The target was a DUF3572 family protein from Sphingomonadales.

Target sequence: MQSPLYDSQARLTILGKPPSPADGPAADPHALALNALGWVLGDGDRAARFLALTGLTPDSLRASLGEPGTLAAVIDFLRAHEPDLLAAADALGVEPEKLARTRERLGA

Starting minibinder sequence: SDPFLRAAEEFLEEAFRRNPGDPFAFLLAYLSYLLEYIAELMRNPARFDEREDRRILRRMRRILRRYLRRFRQ

Backbone model:
Amino acid sequence: MQSPLYDSQARLTILGKPPSPADGPAADPHALALNALGWVLGDGDRAARFLALTGLTPDSLRASLGEPGTLAAVIDFLRAHEPDLLAAADALGVEPEKLARTRERLGA
Amino acid sequence: SDPFLRAAEEFLEEAFRRNPGDPFAFLLAYLSYLLEYIAELMRNPARFDEREDRRILRRMRRILRRYLRRFRQ
């Protein structure tokens, strides 16, 4: 089964350019935001809050994973809830300031 | 074990093999699969247990970490 979210146009929009092997996932702001989304979705109550605050459903979120605005909303959600930002940064192995500043790097 | 987690590992192993050196494509596949689980949870909340759901989601994150390490040197 091919995901409709994985195609060459969506990938180019998300990355802006091909990923560099030397940079790793944490260096790419889109990859970092997607990993942060994975953390947000890793708890049922937190996931429900994110979906309610953004007005997204699981289906609409899946369809928009390639959109810079969706990724920005993930970072905005974390920036608005400091305990979540700190916990996400710890789980992802990045500094909280780096995770928070990813918002400005997403191009939305 | 859990049929959803077994199916997830099979799907993600195939995604890993089809996208050598492309952790971003793998991450998209992972998130798409996780969102299907969340969609089912929201459609049928009475069929899910909070403790079991938390265990499944924690296991999914471990699977993701394992595959992301495999992309690294």

All structures and outcomes described here were predicted by computation, and none was measured in an experiment.

The first variant, R65M, was predicted to bind about as tightly as the starting design. Arg65, in binder helix 3, had donated a hydrogen bond to the backbone of target Ala91, which methionine only grazed. The binder shifted and its Leu31 gained contact with target Leu37, possibly offsetting the lost bond. The starting sequence remained the working design.

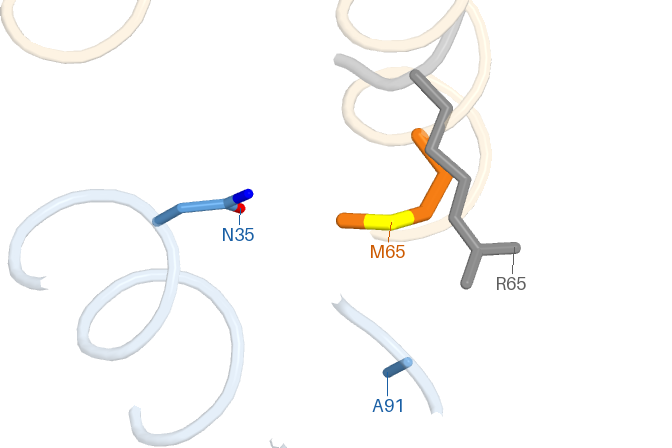
R65M beside target Asn35 and Ala91, with the old side chain in gray, the new one in orange and target residues in blue. These views use one predicted model apiece and draw its polar contacts as dashes; the text follows the consensus of the predictions, so the two can differ.

L31M/S32H, in binder helix 2, was predicted to bind more tightly and became the working design. Leu31 had rested on target Leu34, whereas the longer, flexible methionine reached target Leu37, Gly38 and Leu65. His32 lay against target Arg62, as serine had. The binder moved, and its Leu57 left target Asp43. Broader nonpolar packing may explain the gain, but neither mutation was tested alone.

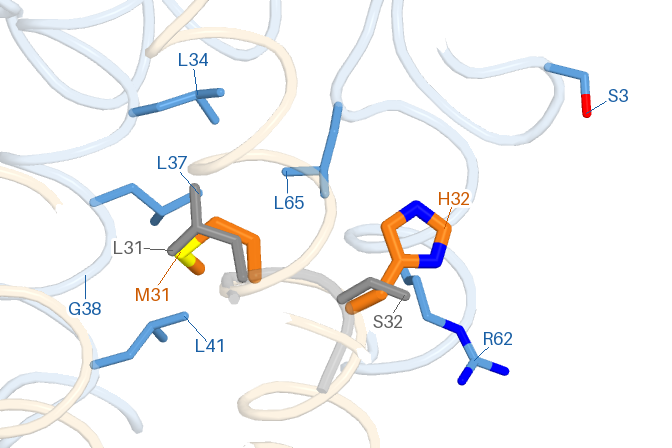
L31M/S32H with target Leu34, Leu37, Gly38, Leu41, Arg62 and Leu65.

D22F was predicted to bind far more weakly and was discarded. Asp22, in the loop before binder helix 2, had no stable target contact in the working design. Phenylalanine settled against target Pro18 and Pro19 as the binder shifted, so the added nonpolar contact may have come at the expense of a better overall placement.

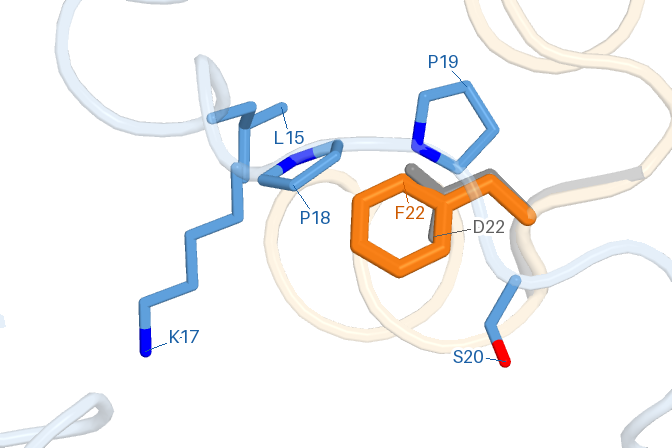
D22F near target Pro18 and Pro19, with the old binder superimposed on the new pose.

Predicted binding was also far weaker for R18Y/L57A, which was dropped. Arg18, in binder helix 1, had made no persistent target contact, while Leu57 in helix 3 had covered target Gly42. The variant could not be placed reliably on the target. Alanine may have been too short to cover the glycine, but an effect of Tyr18 could not be excluded.

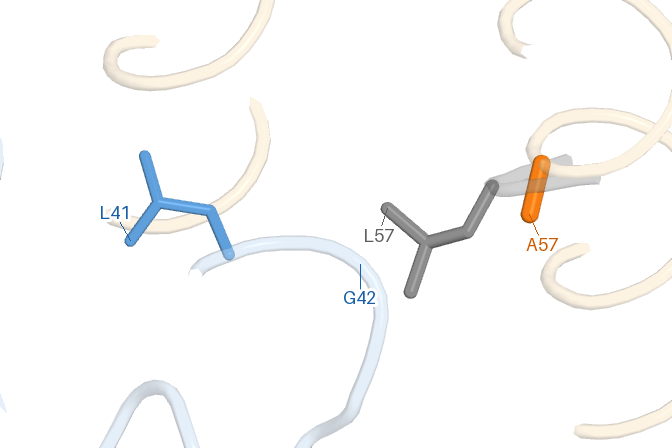
L57A near target Leu41 and Gly42, with the variant superimposed on the earlier design's pose.

R61I was predicted to bind much more weakly and was not kept. Arg61, in binder helix 3, had only brushed target Trp39, yet with isoleucine no dependable binding arrangement emerged. That marginal contact did not explain so large a loss, although a long polar side chain had been exchanged for a short, branched, nonpolar one.

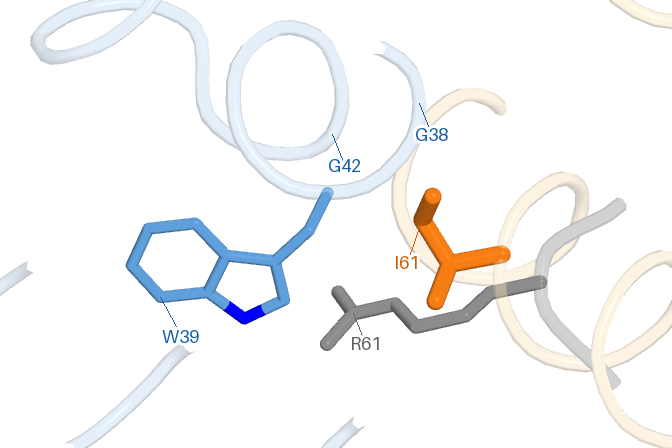
R61I with target Gly38, Trp39 and Gly42.

With L57H, the binder was predicted to bind more tightly, and the mutation joined the working design. Histidine covered target Gly42 as leucine had, while the binder repositioned and its Met42 lost contact with target Leu51. A flat, polar ring may suit the exposed backbone at a glycine, but the contacts offered no clear reason for the gain.

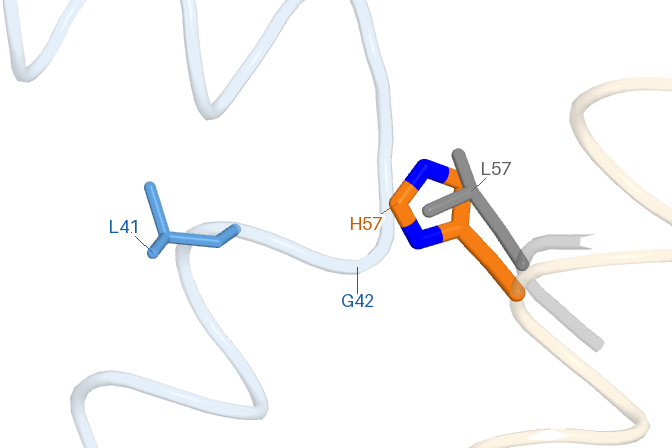
L57H with target Leu41 and Gly42.

F24R was predicted to bind far more tightly and was carried forward. Phe24, near the start of binder helix 2, had lain against target His30, Ala31 and Leu34. In the shifted complex, arginine kept the His30 contact and formed a salt bridge with Asp28 in a target loop. Pairing with that carboxylate appeared to be worth more than the aromatic packing it replaced.

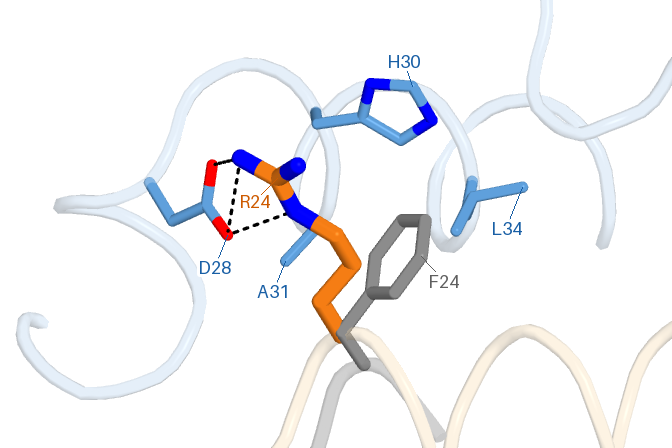
F24R with target Asp28, His30, Ala31 and Leu34.

P23I was predicted to bind more weakly and was set aside. Isoleucine touched target Pro25, as binder Pro23 had, but binder Leu27 lost its packing against target Asn35. Binder Arg61, which by this stage hydrogen-bonded to the side chain and backbone of Asn35, lost those bonds too. Proline fits well in the first turn of a helix, and its rigidity may have helped align these contacts.

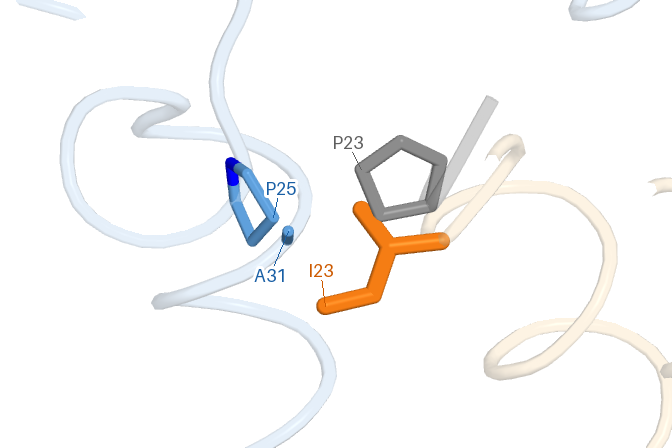
P23I with target Pro25 and Ala31.

A39E left predicted binding essentially unchanged and was not adopted. Like alanine at this helix 2 position, glutamate lay against target Pro58. It added a salt bridge to target Arg62 and a hydrogen bond to the backbone of target Asp59, but also brought its negative charge close to that aspartate. Binder Ile38 lost contact with Pro58, and binder Glu36 was no longer near Asp59. The gains and losses seemed to cancel.

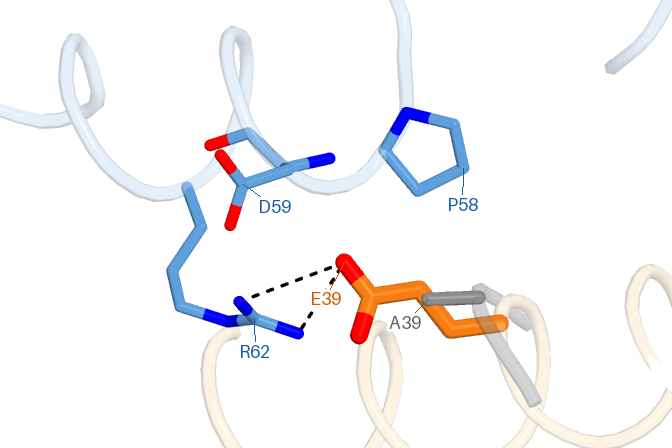
A39E with target Pro58, Asp59 and Arg62.

R43E was likewise predicted to bind about as tightly as the working design, which was retained. Arg43, in binder helix 2, had made only glancing contact with target Asp59, and glutamate placed a like charge beside it. Binder Glu36 lost both its unfavorable proximity to Asp59 and its salt bridge with target Arg62. The tolerated reversal suggested that charge at position 43 mattered little.

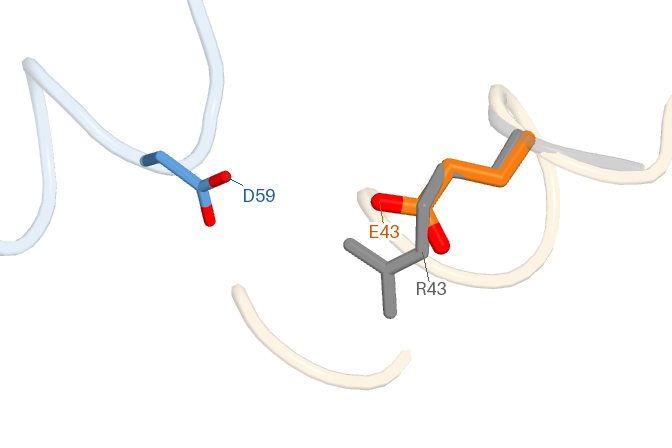
R43E with target Asp59.

L68I was predicted to bind far more weakly and was rejected. Both isomers, in binder helix 3, contacted target Pro25, but with isoleucine the binder shifted. Its His57 gained a hydrogen bond to the backbone of target Leu41, while its Arg61 lost the bonds to target Asn35 and the packing on target Trp39. Branching closer to the backbone may have altered how helix 3 sat on the target.

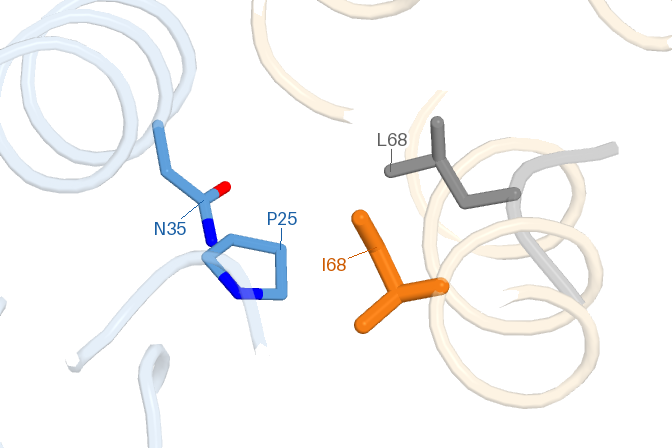
L68I with target Pro25 and Asn35.

For P3A/L34A, predicted binding was much weaker, and the pair was discarded. Binder position 3, in helix 1, had no lasting target contact with either residue. Binder Leu34, in helix 2, had lightly touched target Gly38 and Leu41, and alanine lost even that. The binder moved, and its Arg61 no longer bonded to target Asn35. The leucine may have supported the binder's helix packing, although the two mutations were not separated.

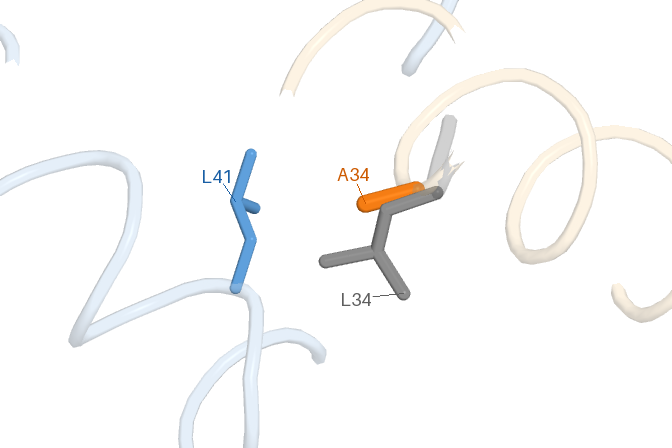
L34A near target Leu41, with the old binder superimposed on the new pose.

A39E/N44D made no appreciable difference to predicted binding and was not carried forward. Binder Glu39 again contacted target Pro58, bridged to Arg62 and bonded to the backbone of Asp59 while sitting near its charge, with the same changes at binder Glu36 and Ile38. Binder loop position 44 made no steady target contact as asparagine or aspartate. The resemblance to A39E alone suggested that N44D contributed little.

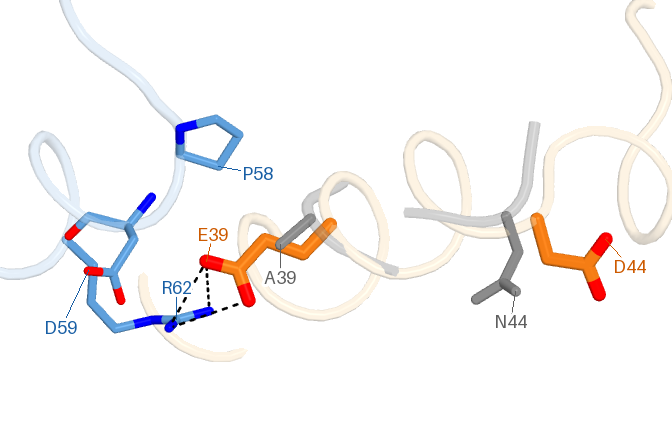
A39E/N44D with target Pro58, Asp59 and Arg62.

M31V was predicted to bind with similar strength, and the working design kept methionine. Met31 had contacted target Leu37 and Gly38, whereas valine met target Leu34, Leu37 and Leu65. Binder Leu34 now packed against target Gly38, and binder Leu35 lost target Leu65. This leucine-rich surface apparently accommodated nonpolar side chains of different sizes by redistributing contacts.

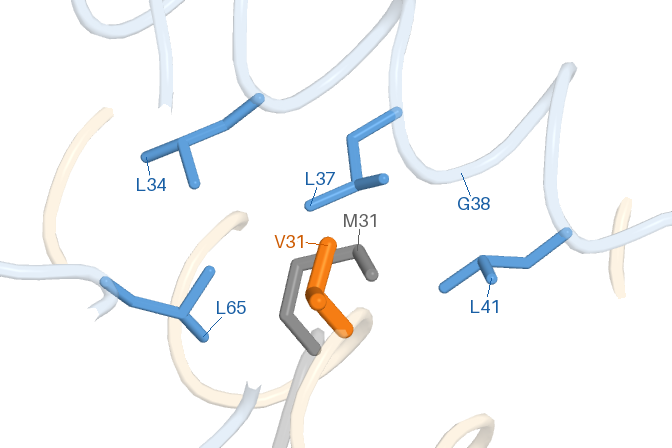
M31V with target Leu34, Leu37, Gly38, Leu41 and Leu65.

R24H was predicted to bind more weakly, so arginine stayed. Histidine rested on target Ala31 in place of the salt bridge to target Asp28 and the contact with His30. Binder Arg61 also came away from target Trp39. Being shorter and mostly uncharged, histidine was probably a poor partner for the aspartate.

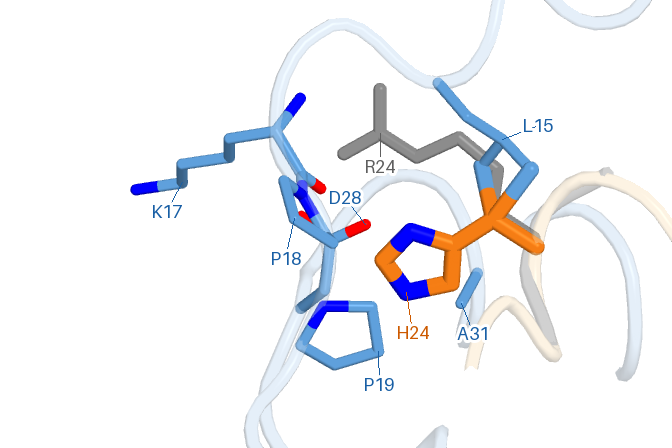
R24H near target Asp28 and Ala31, with the old binder superimposed on the new pose.

Weaker binding was also predicted for R24K/L68Y, which was not kept. Lysine retained the positive charge but lay against target Leu34 without bridging to Asp28. The bulkier Tyr68 contacted target Thr13 and Ile14 instead of Pro25. As the binder shifted, its Met31 gained target Leu34 and Leu41, and its His57 gained target Asp43. Binder Pro23, Leu27 and Leu35 lost target Pro25, Ala31 and Leu65, respectively. Either mutation could have driven the rearrangement.

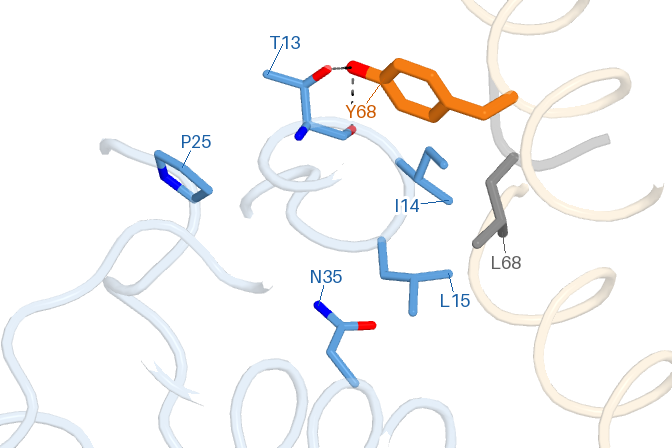
L68Y with target Thr13, Ile14, Leu15, Pro25 and Asn35.

P23L was predicted to bind far more weakly and was dropped. Leucine kept proline's contact with target Pro25 and added target Ala31, but the binder was displaced. Its His57 gained a hydrogen bond to the backbone of target Leu41, while its Arg61 lost target Asn35 and Trp39, as with L68I. Together with P23I, this suggested that proline's shape mattered more than extra nonpolar surface.

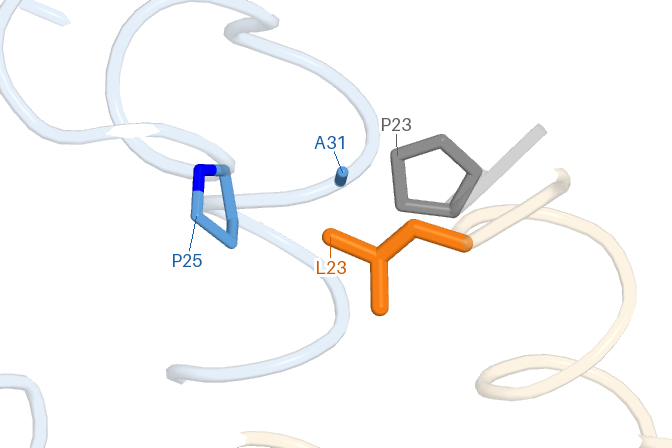
P23L with target Pro25 and Ala31.

The best design overall carried F24R/L31M/S32H/L57H. It was predicted to bind far more tightly than the starting design, and its interface was modelled with confidence.

Final sequence: SDPFLRAAEEFLEEAFRRNPGDPRAFLLAYMHYLLEYIAELMRNPARFDEREDRRIHRRMRRILRRYLRRFRQ

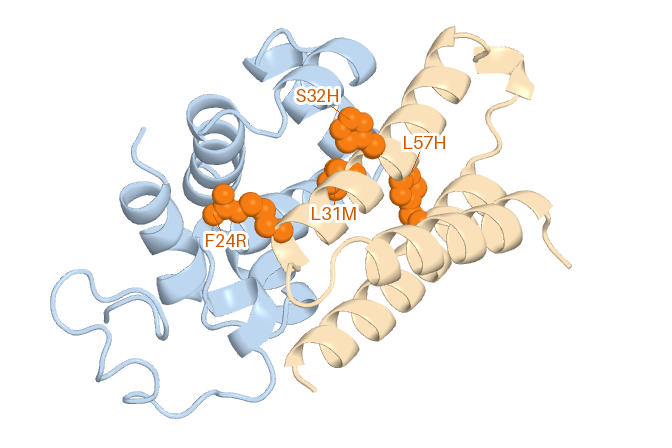
The final complex, with the target in pale blue, the binder in pale orange and side chains that differ from the start as orange spheres.

The predictions favored a binder that laid a nonpolar helix face along target Leu34, Leu37, Leu41, Pro58, Leu61 and Leu65. Binder Leu27, Leu28, Met31, Leu35, Ile38, Ala39 and Met42 supplied that face, and valine served about as well as methionine at position 31. Arginine was preferred at binder position 24, where it paired with target Asp28, and at position 61, where it hydrogen-bonded to target Asn35 and lay against Trp39. Histidine was favored over leucine at position 57, above target Gly42. Binder His32 rested on target Arg62, although its own contribution was never isolated, and the backbone hydrogen bond from binder Arg65 appeared dispensable in the starting design.

Around target Pro25, the predictions favored keeping binder Pro23 and Leu68, since even similar nonpolar replacements disrupted the bonds between binder Arg61 and target Asn35. They also argued against phenylalanine at binder position 22, phenylalanine or histidine at 24 and isoleucine at 61. Alanine at binder position 34 or 57 was disfavored with less certainty, each having been tried only in a pair. Additional acidic residues near target Asp59 and Arg62 brought no predicted benefit, and new contacts were a poor trade when they came with the loss of the Asp28 or Asn35 interactions.